Edits to a nanobody directed at phosphoribosylpyrophosphate synthetase

The target was phosphoribosylpyrophosphate synthetase from Owenweeksia hongkongensis, possibly a single domain of it: MDNQYGTLSEATNALQKKGYELDFTFKPEAIVCKAINKTYEPEDFHIDEFHRFEGMSNPDDMSVVYAVTTIDGNKGMLIDAYGAYSSLSQKMAQKIRMH

The starting nanobody, numbered sequentially rather than by an antibody scheme, was: QVQLQESGGGLVQPGGSLRLSCTASESISSNGAMGWYRQISGKERELVARIYFADGSTDYSDSVKGRFTITRDNTKNTVYLQMNSLKRGDTAVYYCNAKWIRGTKIESIWGQGTQVTVSS

All structures and binding effects described here came from computation, and none was measured.

(1) Edit G32Y replaced a CDR1 glycine that grazed target I71. The prediction was that engagement would be severely impaired if the binder took on this edit. No reliable binding pose emerged, perhaps because an aromatic ring could not fit where there had been no side chain.

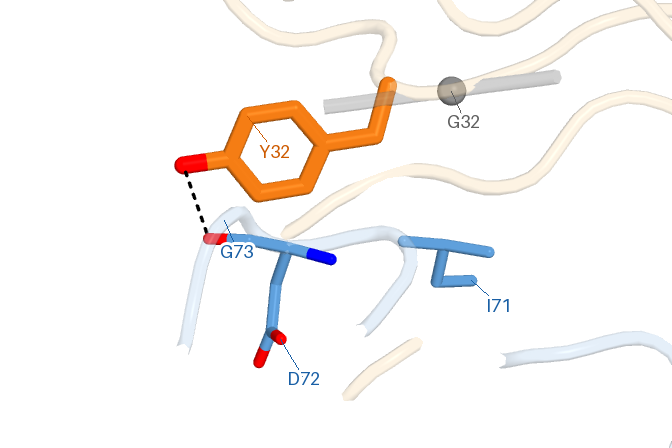
G32Y, with the old residue in gray, the new side chain in orange and target I71, D72 and G73 in blue. Each close-up shows one of several predicted models, with close polar atoms joined by dashes; the description keeps to bonds found in a majority of the models.

(2) G32V+I106M changed the same glycine together with a CDR3 isoleucine that rested against target D44. In the model, this variant behaved as a badly compromised binder relative to the starting design. It could not be placed with confidence, and either edit might have been responsible.

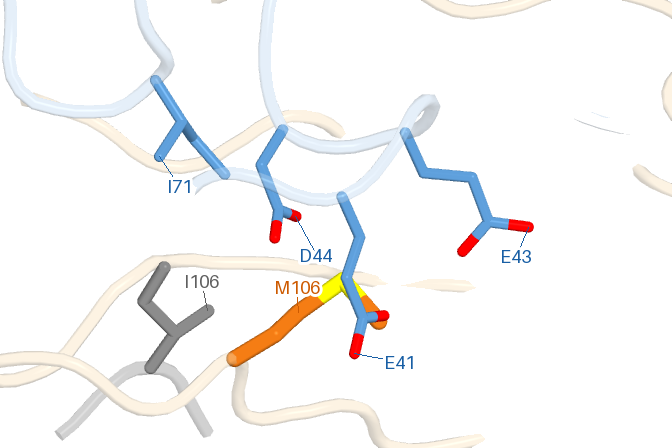
I106M laid onto the earlier design's pose, with target E41, E43, D44 and I71.

(3) N31S+Y52S shortened two side chains. Binder N31 in CDR1 lay against target D72, while binder Y52 in CDR2 contacted target F45 and H46 and hydrogen-bonded to K95 and the F45 backbone. With both edits, the predicted hold loosened greatly from that of the starting design. No dependable pose was found. Loss of the aromatic ring was a plausible cause, although the edits were not separated.

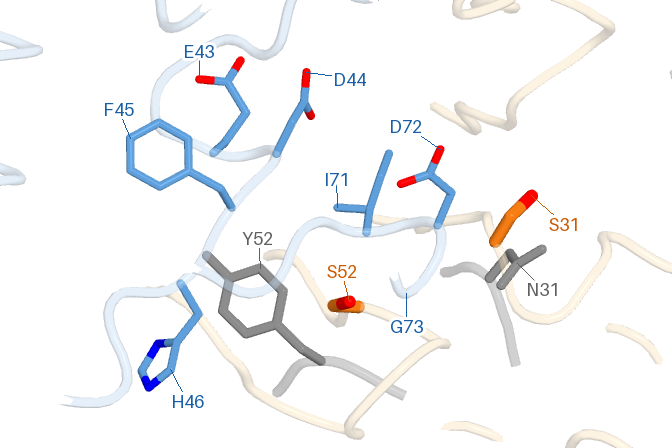
N31S+Y52S, with target F45, H46, I71 and D72 among the residues shown.

(4) R50H replaced a CDR2 arginine that hydrogen-bonded to the backbone of target E43. Engagement was expected to be far poorer than in the starting design. The binder had no well-defined placement, possibly because histidine, shorter and mostly neutral, could neither reach that backbone nor complement the acidic loop around it.

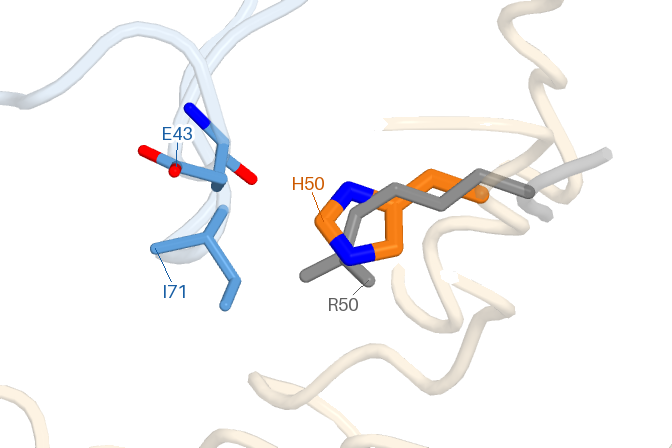
R50H beside target E43 and I71.

(5) I106L exchanged the CDR3 isoleucine lying against target D44 for its isomer. The variant was modelled as a much weaker binder than the starting design. Its pose was uncertain, so no contacts explained the result, although the equal size of the two residues suggested that branching mattered.

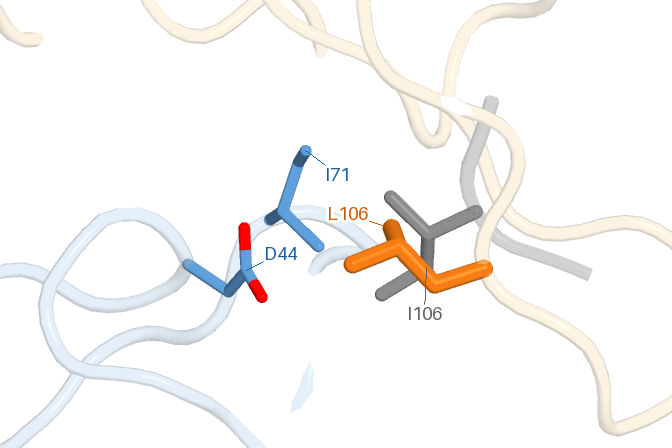
I106L beside target D44 and I71.

(6) Y52W enlarged the CDR2 aromatic residue that met target F45, H46 and K95. The computed hold loosened sharply compared with the starting design. No trustworthy complex was obtained, and the indole may have been too bulky for the space that tyrosine occupied.

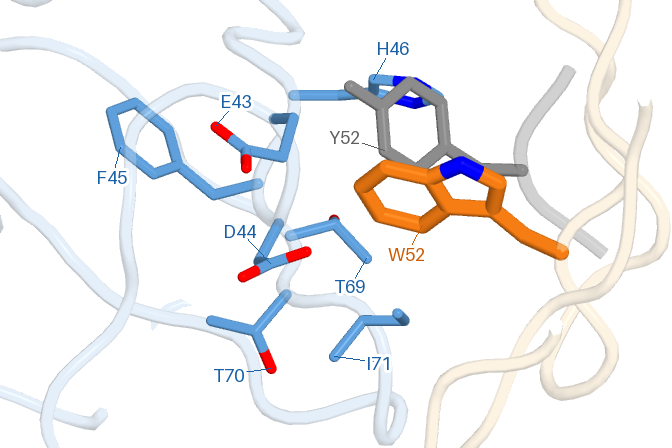
Y52W with target E43 to H46 and T69 to I71.

(7) Y52V put a small, branched side chain at the same contact with target F45, H46 and K95. A binder taking on this edit was predicted to engage far less well than the starting design. It lacked a credible pose. Taken with the tryptophan result, this suggested a need for a ring of about tyrosine's size.

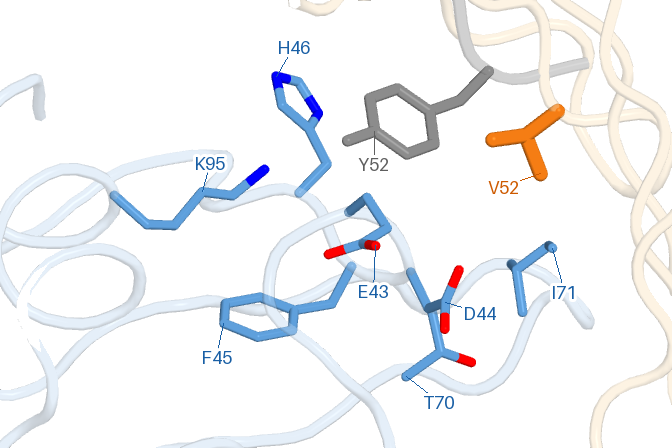
Y52V with target E43 to H46, I71 and K95.

(8) D55G+D59L removed two CDR2 carboxylates. Binder D55 sat near the like charge of target D48, while binder D59 formed a salt bridge with target K95 and hydrogen bonds with H46 and H99. The variant behaved computationally as a severely compromised binder, leaving the starting sequence as the best design so far. No pose could be assigned reliably. Losing the polar contacts of D59 may have outweighed any relief of repulsion, but neither edit was tested alone.

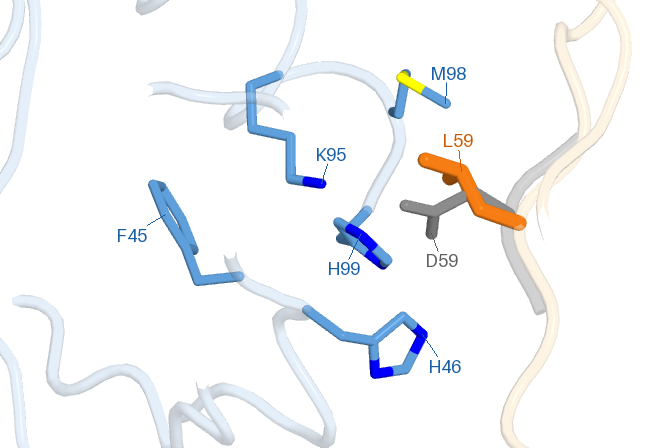
D59L laid onto the earlier design's pose, with target H46, K95, M98 and H99.

(9) T58Q lengthened a CDR2 residue that only brushed target H46. The predicted hold was essentially unchanged from the starting design, and the edit was not kept. Binder Q58 made no persistent target contact, and binder D59 lost its hydrogen bond to target H99, suggesting that this bond contributed little.

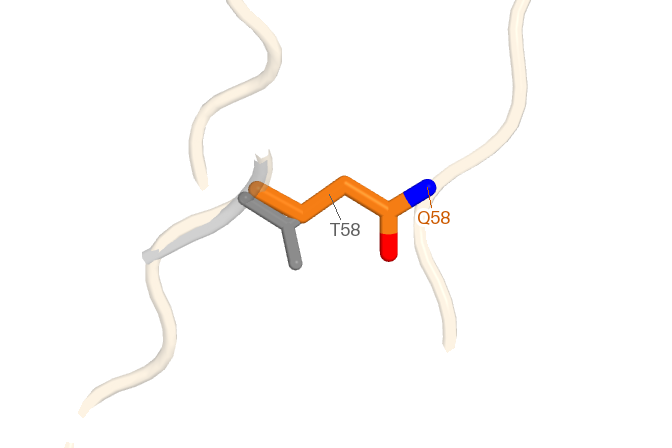
T58Q, with no target residue close enough to be drawn.

(10) I101V trimmed one carbon from a CDR3 residue that lay against target D72. Engagement was predicted to be enhanced over the starting design, and this became the best design so far. Binder V101 still met D72. The shorter side chain may have fitted that loop more easily, but the contacts did not explain the gain.

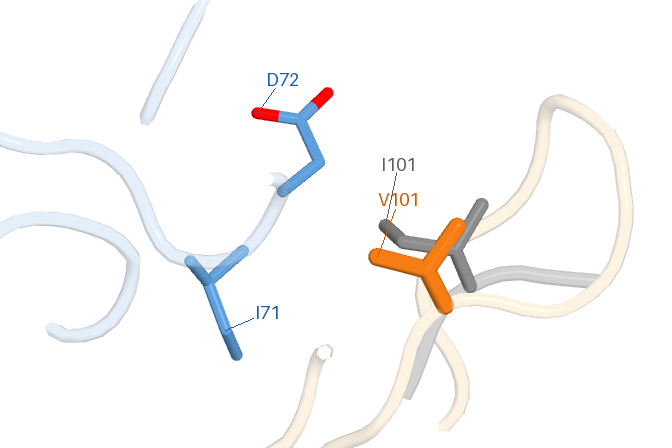
I101V beside target I71 and D72.

(11) Y52F, made on the I101V design, removed the hydroxyl from a tyrosine that contacted target F45 and H46 and hydrogen-bonded to K95 and the E43 and F45 backbones. In the model, the variant was about equivalent to the best design so far, and it was not carried forward. Binder F52 lacked those hydrogen bonds but nestled against target D44, F45, H46 and I71. Elsewhere, binder D55 gained a hydrogen bond to target H46, binder D59 lost its bonds to target H46 and H99, and binder L47 lost contact with target M98. The ring therefore appeared more important than the hydroxyl.

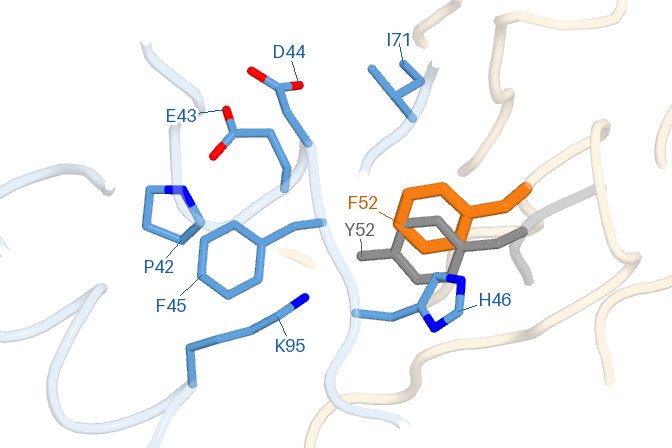
Y52F with target P42 to H46, I71 and K95.

(12) S30A removed the hydroxyl of a CDR1 serine in marginal contact with target I71. The computed hold stayed about level with the I101V design, which was retained. Binder A30 had no lasting contact with the target, consistent with a peripheral position.

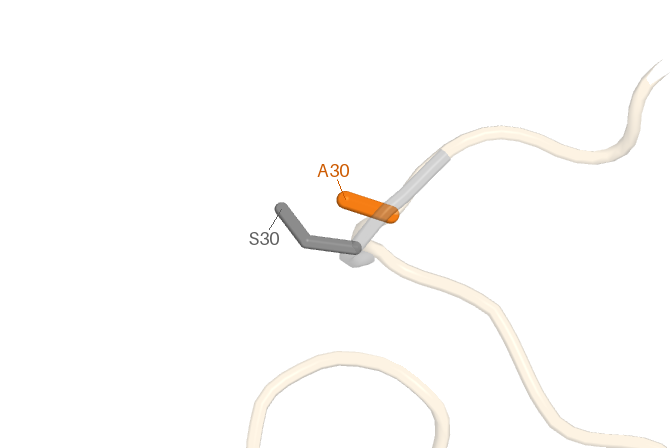
S30A, with no target residue near enough to appear.

(13) G32Q+Y52V changed both the CDR1 glycine beside target I71 and the CDR2 tyrosine that engaged target E43, F45, H46 and K95. With this pair, engagement was expected to be greatly impaired relative to the I101V design. No convincing pose resulted. Y52V had been very damaging alone, so the effect of the glutamine could not be judged.

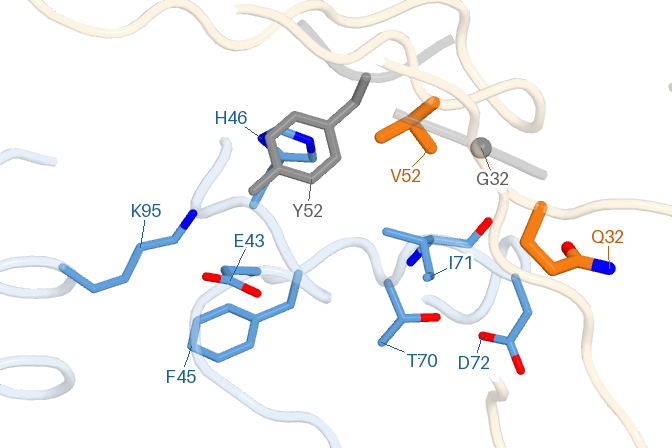
G32Q+Y52V with target E43, F45, H46, I71, D72 and K95.

(14) S57G deleted a CDR2 side chain that leaned on target H46. The variant behaved as an improved binder in the prediction, making S57G+I101V the best design so far. Binder G57 only skimmed H46, binder D55 gained contact with target T69, and binder K99 lost its salt bridge to target E41. Glycine may have let CDR2 settle into a more favorable conformation, although the contact changes alone gave no clear reason.

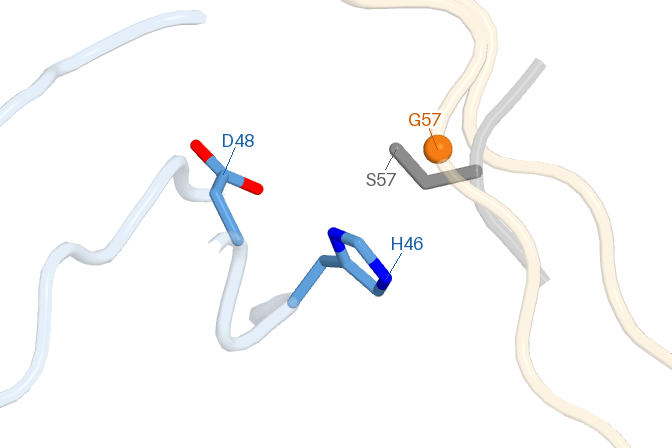
S57G beside target H46 and D48.

(15) G32A+A54V enlarged two small residues. Binder G32 in CDR1 grazed target I71, and binder A54 in CDR2 lightly touched target T69, T70, I71 and G73. The predicted hold tightened greatly over S57G+I101V, and both edits were carried forward. Binder V54 now sat against target G73, whereas A32 still made only slight contact with I71. Binder D55 traded its contact with target T69 for a hydrogen bond to H46, and binder K99 regained its salt bridge to target E41. Valine plausibly filled space over the target glycine, but the gain could be assigned only to the pair.

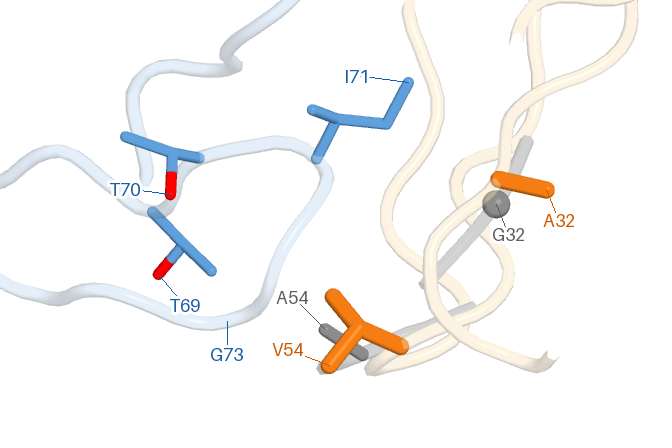
G32A+A54V with target T69, T70, I71 and G73.

(16) D59S replaced the CDR2 aspartate that, in the best design so far, formed a salt bridge with target K95 and lay against M98. Engagement was predicted to be impaired if the binder took on this edit, and it was not kept. Binder S59 made only glancing contact with target H46 and K95, and binder R50 lost its packing against target E43. A short, neutral side chain probably could not replace the charge pairing with K95.

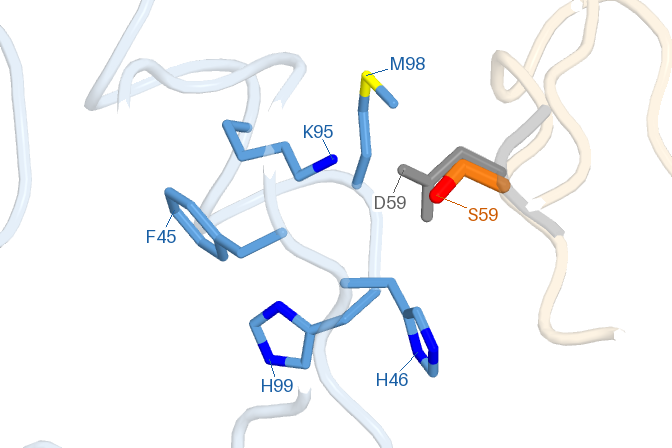
D59S with target F45, H46, K95, M98 and H99.

The best design overall, G32A+A54V+S57G+I101V, had a confidently modelled interface and was predicted to bind far better than the starting nanobody: QVQLQESGGGLVQPGGSLRLSCTASESISSNAAMGWYRQISGKERELVARIYFVDGGTDYSDSVKGRFTITRDNTKNTVYLQMNSLKRGDTAVYYCNAKWVRGTKIESIWGQGTQVTVSS

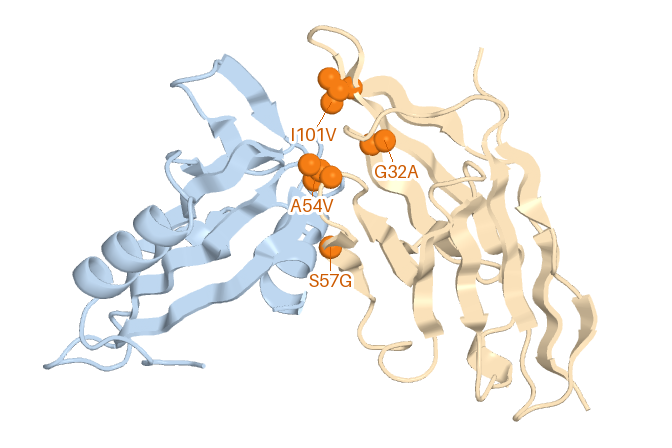
The whole final complex, with the target in pale blue, the binder in pale orange and the side chains that differ from the start as orange spheres.

The predictions favored a binder anchored by CDR2. Position 52 called for tyrosine or phenylalanine against target E43 to H46, position 50 for arginine reaching the backbone of target E43, and position 59 for aspartate paired with target K95. In CDR3, isoleucine was strongly preferred to leucine at 106, against target D44 and I71, and valine was preferred to isoleucine at 101, against target D72. Binder K99 complemented the target's acidic E41, E43 and D44, and framework residues L47 and K65 met target M98, although these positions were never edited.

Around these anchors, the predictions favored small adjustments of size: glycine at 57, and alanine at 32 together with valine at 54. The edits at 30 and 58 made little difference. The changes to avoid were tryptophan or a small nonaromatic residue at 52, histidine at 50, leucine at 106, loss of the carboxylate at 59, and a bulky residue such as tyrosine at 32.